# Fitting a Nanobody to a DivIVA Domain Protein

A largely helical site poses a chemical problem: most of its backbone groups already bond to one another, and its side chains mix greasy and polar surfaces. A binder must bury the first kind without depriving the second of partners. Our target is a DivIVA domain-containing protein from Saccharothrix, and our binder is a nanobody.

Target sequence: MSFTSHAGKVRDPTLPHAHRVSALKSCVQLYHPLGFQETLEFLRTTAGRFERDENALLAALEVLEQSRAAWQAAVAEYAERRRAEKRAGSRVPREPNPYRPTRWYG

Starting nanobody: QVQLVESGGGLVQPGRSLRLSCAASGYDISGNVVAWYRQAPGKQRELVASIFSSGYTNYADSVKGRFTISRDNGKNTVYLQMNSLKPEDTAVYYCNVIGTNYWGQGTQVTVSS

In silico complex, binder last:
């Protein structure tokens, strides 16, 4: 199941809250730039107790989505820069490939 | 160029109030999550309060009921109203646009009798 499908479940008020929280954790499993537990703790610190609070849950998802979108943009920028570097004859990338995120994006 | 400038810190007695400001230039913060952090000597930096573009706010347990974060988008500024200050609130306070490296220089708050 895709990140977007899990995010849809987080936003679905017809689901039990616990199922919506599990969907947020599934989003983090698919995008965890700090590591799984560290990303969850960052969301909990920033947005609050999403296990019990619907507003905190939706806020946590928004923070995660904004970071994922910024990461996707970084991947796209890297791909374009690599094409330009290769056209100019550079065989060695000037910057690391961001495909596997190792930092918070956003 | 993006700048965040914290102000409003100072030396105050326990029980008193301070109001911190975080003024942004070169970046419109109205669409972002902005947070106040604090760091005391020898301790890790901790989140104090966050404010979301929707108006949703979140607070650390240690400051709930005493601190209020607010935003004035017309002035591109975020505030932290700190009431009932305690010696434990002594720290350098920083604002940050969540998910970015945009930080201010910090403002010192010292609560001492």
């Amino acid at each position: 199941m895709s990140f977007t499908s899990h995010a849809g479940k987080v936003r679905d008020p017809t689901l039990p809250h616990a199922h919506r929280v599990s969907a947020l954790k599934s989003c983090v499993q698919l995008y965890h730039p700090l590591g799984f537990q560290e990303t969850l703790e960052f969301l909990r610190t920033t947005a609050g107790r999403f296990e019990r609070d619907e507003n905190a849950l939706l806020a946590a998802l928004e923070v995660l989505e904004q970071s994922r979108a910024a990461w996707q943009a970084a991947v796209a920028e890297y791909a374009e820069r690599r094409r330009a570097e290769k056209r100019a004859g550079s065989r060695v990338p000037r910057e690391p490939n961001p495909y596997r995120p190792t930092r918070w994006y956003g | 160029q993006v700048q965040l400038v914290e102000s409003g810190g100072g030396l105050v007695q326990p029980g008193r109030s301070l109001r911190l400001s975080c003024a942004a230039s070169g970046y419109d913060i109205s669409g972002n999550v902005v947070a106040w952090y604090r760091q005391a000597p020898g301790k890790q930096r901790e989140l104090v309060a966050s404010i979301f573009s929707s108006g949703y706010t979140n607070y650390a347990d240690s400051v709930k009921g005493r601190f209020t974060i607010s935003r004035d988008n017309g002035k591109n500024t975020v505030y932290l109203q700190m009431n009932s200050l305690k010696p434990e609130d002594t720290a350098v306070y920083y604002c940050n646009v969540i998910g970015t490296n945009y930080w201010g220089q910090g403002t010192q708050v010292t609560v001492s009798s």

Numbering is sequential along each chain, not by an antibody scheme. Every structure and binding change here is a computer prediction, with nothing measured at the bench. Each mutant is built from the incumbent, the best design so far, and compared with it.

## 1. F52E/N58S

Q: In CDR2, Phe52 rests on target Thr46, Ala47, Ala59 and Val63, while Asn58 hydrogen-bonds to the target backbone at Thr45 and Thr46. Would F52E/N58S be a gain or a loss for predicted binding?

A: A large loss, with no reliable pose. Glutamate probably suits this greasy patch poorly, and serine may be too short to reach the backbone.

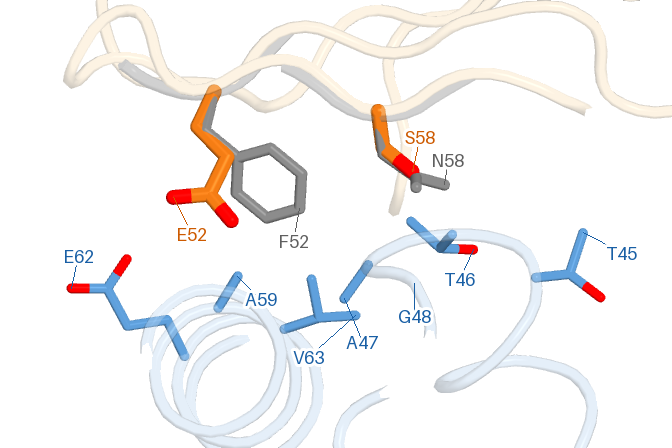
F52E/N58S laid onto the earlier pose near target Thr45, Thr46 and Val63, with old side chains gray, new ones orange and target residues blue. Only one of the repeated predictions is pictured each time, with dashes for its possible hydrogen bonds; the text goes by what most predictions agree on, which may be fewer bonds.

## 2. F52W/G99N

Q: Phe52 covers that same patch, and CDR3's Gly99 grazes target Trp104, Tyr105 and Gly106. Is F52W/G99N predicted to bind less well than the incumbent?

A: Yes, less well. Its placement is uncertain; tryptophan may be too bulky, though asparagine could share the blame.

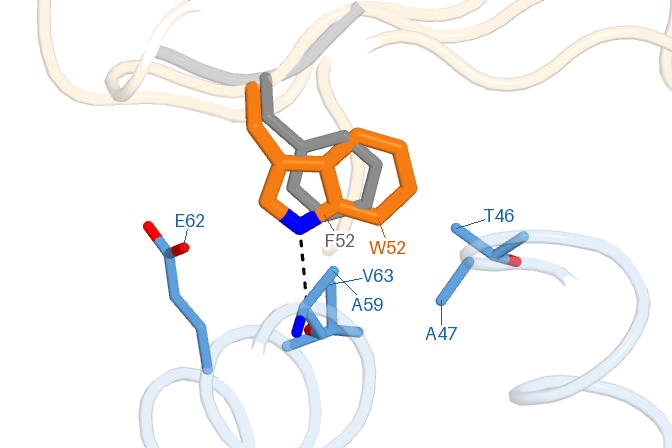
F52W beside target Thr46, Ala47, Ala59 and Val63.

## 3. N32L/Y56H

Q: CDR1's Asn32 has no steady contact. CDR2's Tyr56 bonds to the backbone of target Ala47 and lies against Ala47, Asn55, Ala56 and Ala59. Does predicted binding survive N32L/Y56H intact?

A: Yes, and it improves greatly, making this the incumbent. His56 keeps the bond but packs only against target Asn55. Leu32 meets target Gln66, while neighbouring Val33 gains contact with target Glu62 and Gln66, including a backbone hydrogen bond to Gln66. Drawing CDR1 into the interface may explain the gain, though neither substitution is tested alone.

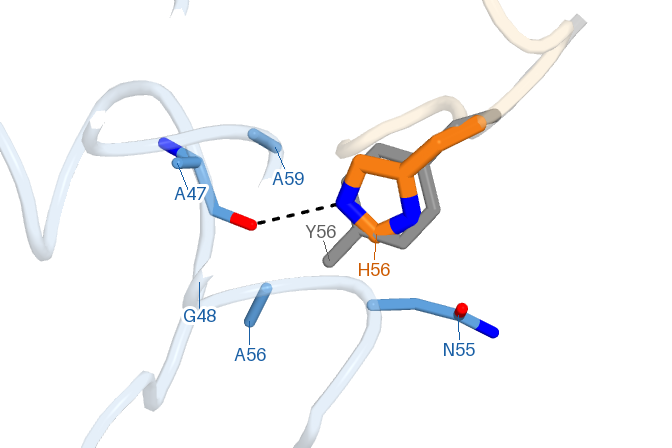
Y56H near target Ala47, Asn55, Ala56 and Ala59.

## 4. N58Q/I98K

Q: Asn58 now bonds to the target's Thr45 backbone. CDR3's Ile98 nestles against target Phe42, Thr46 and Val63, its backbone bonding to Gln66. Would N58Q/I98K help or hurt modelled binding?

A: It hurts badly, and no convincing complex emerges. Lysine likely brings charge into a nonpolar spot, and glutamine may overshoot the backbone.

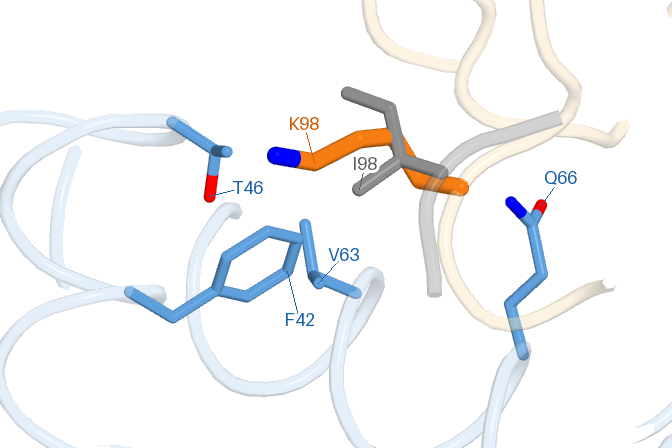
I98K laid onto the earlier pose, by target Phe42, Thr46, Val63 and Gln66.

## 5. F52Y/N58V

Q: Phe52 now touches target Ala47, Ala59, Glu62 and Val63; Asn58 holds the target's Thr45 backbone. Should we expect F52Y/N58V to bind less well?

A: Yes, less well. Tyr52 loses target Ala47, and Val58, whose side chain cannot hydrogen-bond, loses steady contact. Binder Leu47 and Ser50 also release target Thr45 and Thr46, suggesting that this whole edge loosens.

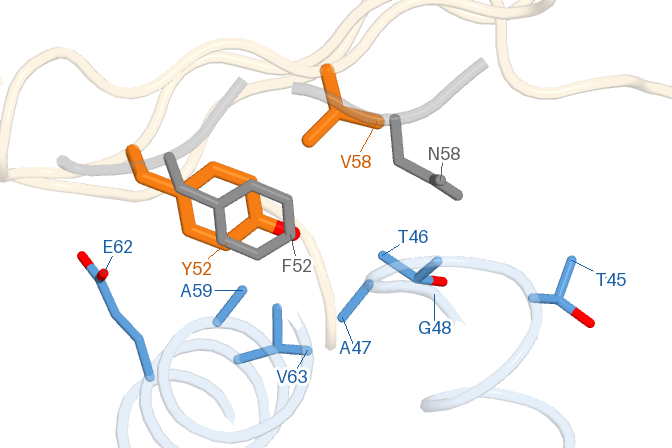
F52Y/N58V near target Thr45, Ala47, Ala59 and Val63.

## 6. G31F/N58D

Q: CDR1's Gly31 brushes target Glu62, and Asn58 bonds to the target's Thr45 backbone. Does computed binding come through G31F/N58D intact?

A: No, it weakens sharply, leaving no dependable pose. Aspartate cannot donate a hydrogen bond to a backbone carbonyl, a plausible cause; phenylalanine's part is unclear.

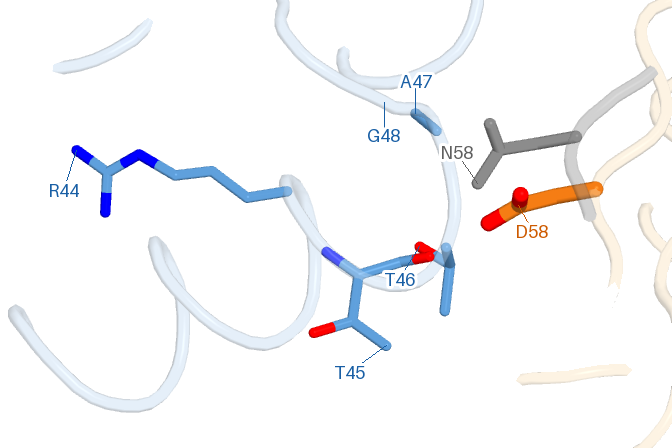
N58D beside target Thr45, Thr46 and Ala47.

## 7. S53Q/G99D

Q: CDR2's Ser53 bonds to target Glu62 through both backbone and side chain. Gly99's backbone now bonds to target Ser67. Is S53Q/G99D a predicted gain or loss?

A: A heavy loss. Those bonds vanish: Gln53 only skims target Glu62, and Asp99 target Gln66. Ile98 also loses its bond to target Gln66. Both positions probably need small residues for a close approach.

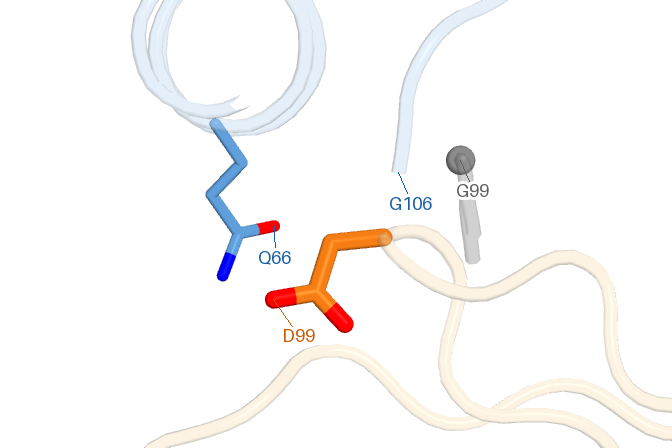
G99D near target Gln66 and Gly106, with the old binder laid onto the new pose.

## 8. T100F/Y102Q

Q: In CDR3, Thr100 sits against target Ala70, and Tyr102 against target Gly106. Does T100F/Y102Q bind less well in the model?

A: Yes, less well. Phe100 moves to target Gly106, Gln102 finds no steady partner, and framework Leu47 leaves target Thr45 and Thr46. The reshaped loop may tilt the nanobody.

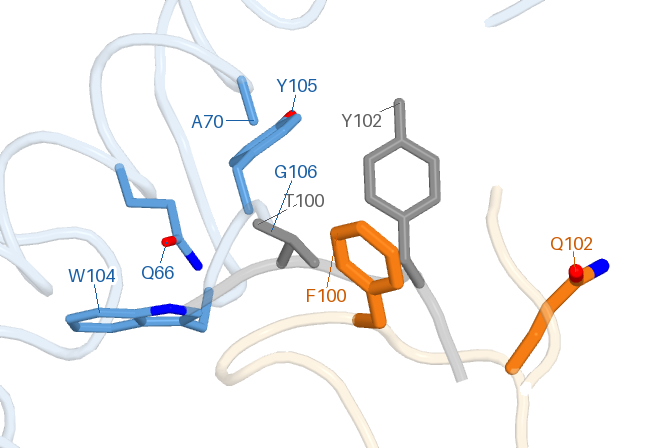
T100F/Y102Q near target Ala70, Trp104 and Gly106.

## 9. G31L/I98F

Q: Gly31 lightly touches target Glu62; Ile98 meets target Phe42, Thr46 and Val63 and bonds to Gln66. Does predicted binding withstand G31L/I98F?

A: No, it falls steeply. Phe98 keeps the three packing partners, but the pose shifts, and the backbone bonds from binder positions 98 and 99 to target Gln66 and Ser67 break. Shape probably matters here as well as greasiness.

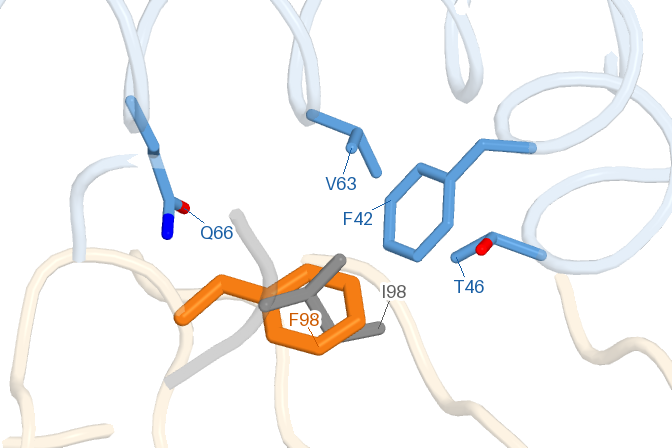
I98F among target Phe42, Thr46, Val63 and Gln66.

## 10. F52V/N101F

Q: Phe52 spans target Ala47, Ala59, Glu62 and Val63. CDR3's Asn101 lies along target Trp104 to Gly106, bonding to the backbone of Trp104 and Tyr105. Would F52V/N101F raise or lower predicted binding?

A: It lowers it. Val52 reaches only target Ala59 and Glu62, and Phe101 merely grazes target Gly106. Less packing and the missing bonds likely both count.

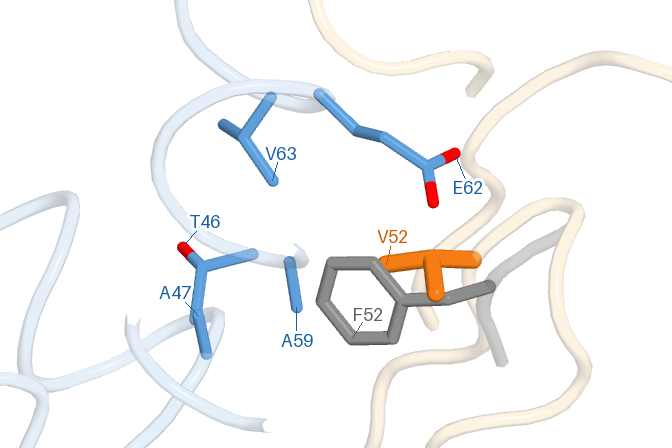
F52V near target Ala47, Ala59, Glu62 and Val63.

## 11. L32F/F52R

Q: Leu32 leans on target Gln66, and Phe52 on the patch around target Val63. Is L32F/F52R expected to bind less well than the incumbent?

A: Yes, far less well, with no trustworthy pose. Although target Glu62 is nearby, arginine probably cannot replace the ring's nonpolar packing; Phe32 may also crowd its neighbours.

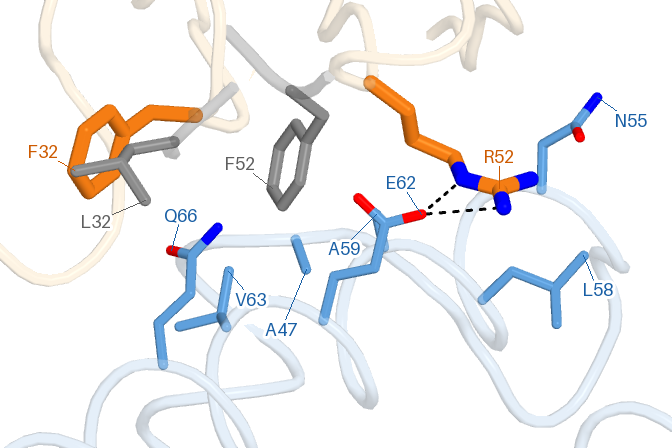
L32F/F52R near target Ala59, Glu62, Val63 and Gln66.

## 12. L32I/G99N

Q: Leu32 contacts target Gln66, and Gly99's backbone bonds to target Ser67. Does modelled binding survive L32I/G99N?

A: No, it weakens greatly. Asn99 lies against target Phe42 and Trp104 instead, while Ile32, Val33 and Val97 all slip from target Gln66. A side chain at binder position 99 may push CDR3 off the helix.

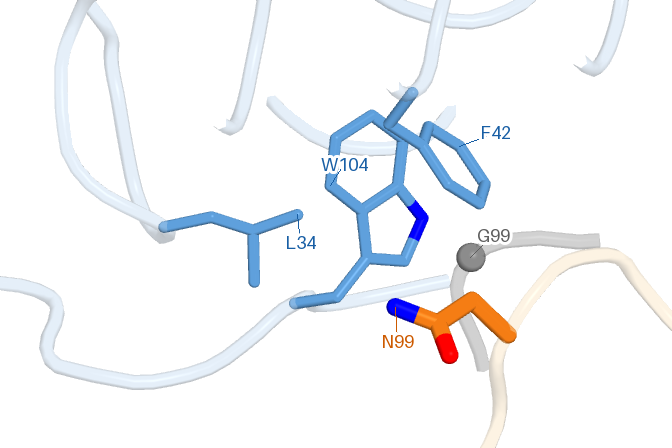
G99N near target Leu34, Phe42 and Trp104, with the old binder laid onto the new pose.

## 13. F52I/T100V

Q: Phe52 covers target Ala47, Ala59, Glu62 and Val63, and Thr100 touches target Ala70. Would F52I/T100V be a computed gain or loss?

A: A large loss, and the model cannot place the binder with confidence. Branched isoleucine may fit worse than a flat ring, and valine lacks threonine's hydroxyl.

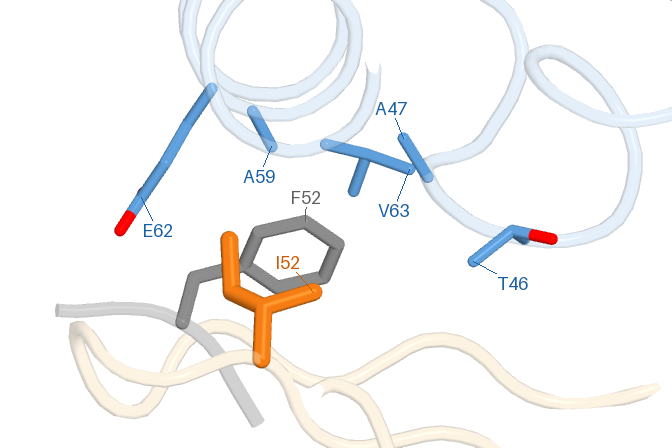
F52I beside target Ala47, Ala59, Glu62 and Val63.

## 14. V33P/H56Y

Q: Val33 packs against target Glu62, Val63 and Gln66, its backbone bonding to Gln66. His56 bonds to the target's Ala47 backbone and touches Asn55. Is V33P/H56Y predicted to bind less well?

A: No, it binds better and becomes the incumbent. Pro33 keeps valine's packing, restored Tyr56 regains target Ala56 and Ala59, and Thr100 picks up target Gln66. The larger ring probably covers more surface, while proline may stiffen CDR1.

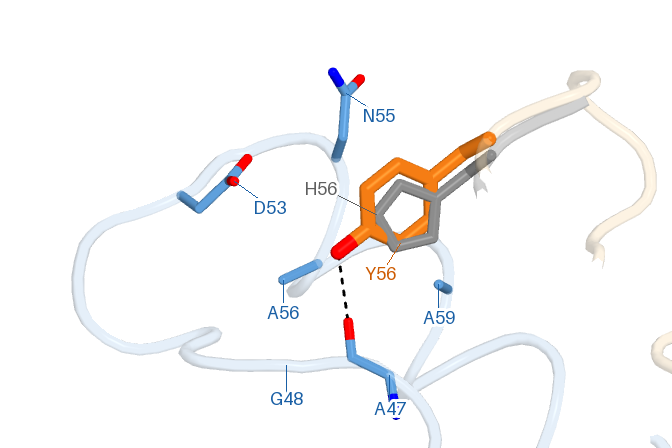
H56Y near target Ala47, Asn55, Ala56 and Ala59.

## 15. F52H/Y56T

Q: Phe52 and Tyr56 together cover target Ala47, Asn55, Ala56, Ala59, Glu62 and Val63. Does predicted binding remain intact with F52H/Y56T?

A: No, it drops sharply, and no credible pose remains. Histidine is probably too polar at position 52, and threonine too short at 56.

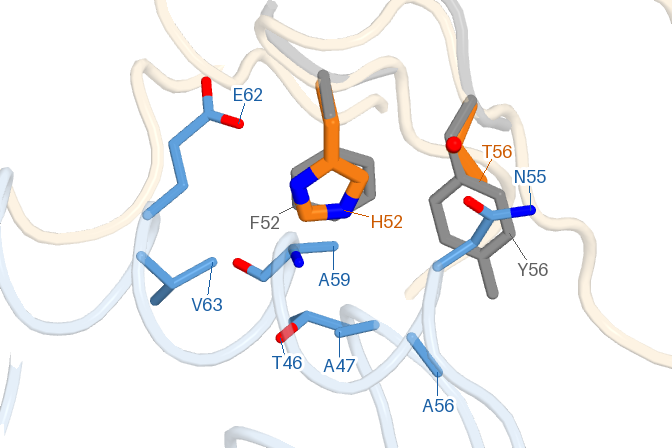
F52H/Y56T laid onto the earlier pose, near target Ala47, Asn55, Ala59 and Val63.

## 16. G31R/L32S

Q: Gly31 brushes target Glu62, and Leu32 rests on target Gln66. Would G31R/L32S be a gain or a loss for predicted binding?

A: A gain, so this becomes the incumbent. Arg31 and Ser32 only graze those same partners, and Thr100 leaves target Gln66, so the contacts do not explain it. Arginine might attract the glutamate from a distance. Leu32's packing is evidently dispensable here.

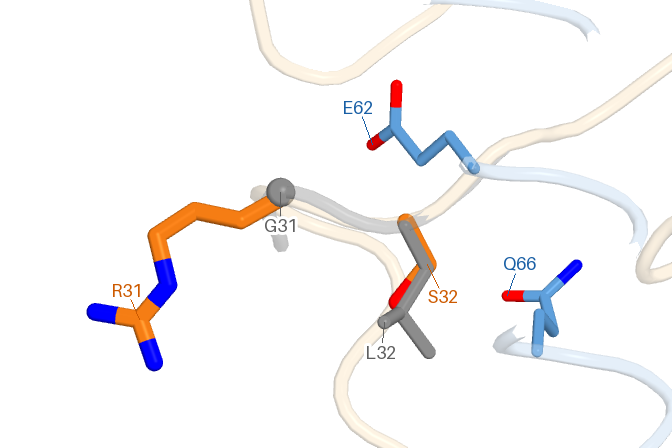
G31R/L32S beside target Glu62 and Gln66.

## 17. S50R/Y56L

Q: CDR2's Ser50 bonds to the target's Thr46 backbone. Tyr56 bonds to that of Ala47 and covers target Asn55, Ala56 and Ala59. Does the model have S50R/Y56L binding less well?

A: Yes, far less well, without a settled pose. Arginine likely overfills serine's space, and leucine cannot make the hydrogen bond that tyrosine and histidine both provide.

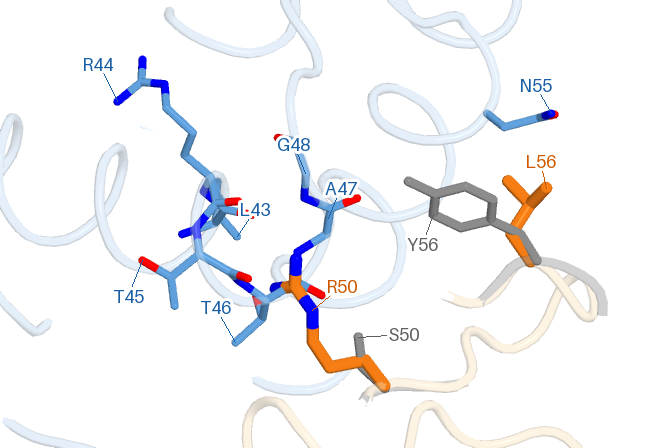
S50R/Y56L laid onto the earlier pose, near target Thr46, Ala47 and Asn55.

## 18. S32H/T100I

Q: Ser32 skims target Gln66, and Thr100 sits on target Ala70. Does computed binding survive S32H/T100I intact?

A: No, it weakens greatly. His32 gains a hydrogen bond to target Gln66, but Tyr27 and Pro33 lose theirs, and Ile100 moves to target Gly106. The new bond seems to come at the cost of the surrounding fit.

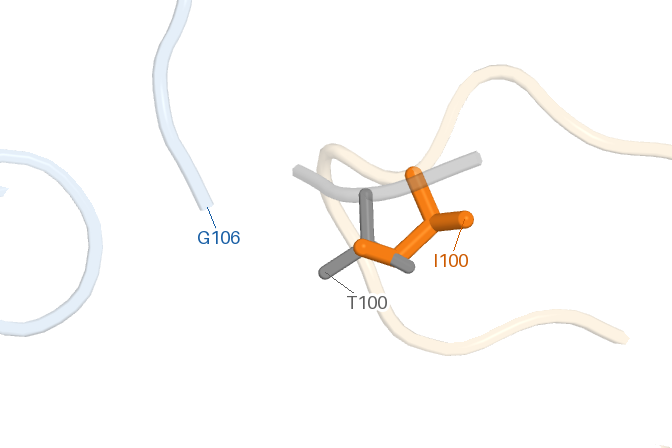
T100I near target Gly106, with the old binder laid onto the new pose.

## What the target wants

The best design is mutant 16, predicted to bind far better than the start, with a confidently modelled interface. Its net substitutions, G31R/N32S/V33P, all lie in CDR1.

Final nanobody: QVQLVESGGGLVQPGRSLRLSCAASGYDISRSPVAWYRQAPGKQRELVASIFSSGYTNYADSVKGRFTISRDNGKNTVYLQMNSLKPEDTAVYYCNVIGTNYWGQGTQVTVSS

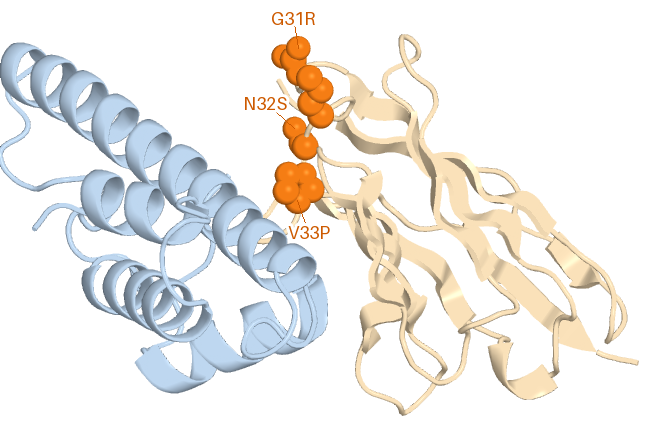
The final complex, with the target pale blue, the binder pale orange and side chains that differ from the start as orange spheres.

Since substitutions always come in pairs, preferences at single positions are inferences. The predictions favor nonpolar side chains of the right shape at the centre: binder Phe52 over target Ala47, Ala59 and Val63, and Ile98 against target Phe42, Thr46 and Val63. Beside them, Tyr56 supplies both a ring and a hydrogen bond.

Around this core, they favor compact polar residues: Ser50 and Asn58 for the target backbone at Thr45 and Thr46, Ser53 for target Glu62, Thr100 by target Ala70, and Asn101 for the backbone of target Trp104 and Tyr105. Gly99 lets CDR3 approach target Ser67, while Tyr27, Pro33, Val97 and Ile98 gather around target Gln66.

CDR1 appears to offer the most room for change. The predictions discourage charge in the nonpolar core, any replacement tried for Phe52 or Asn58, added bulk at binder positions 50, 53, 99 and 100, and trading several established hydrogen bonds for one new contact.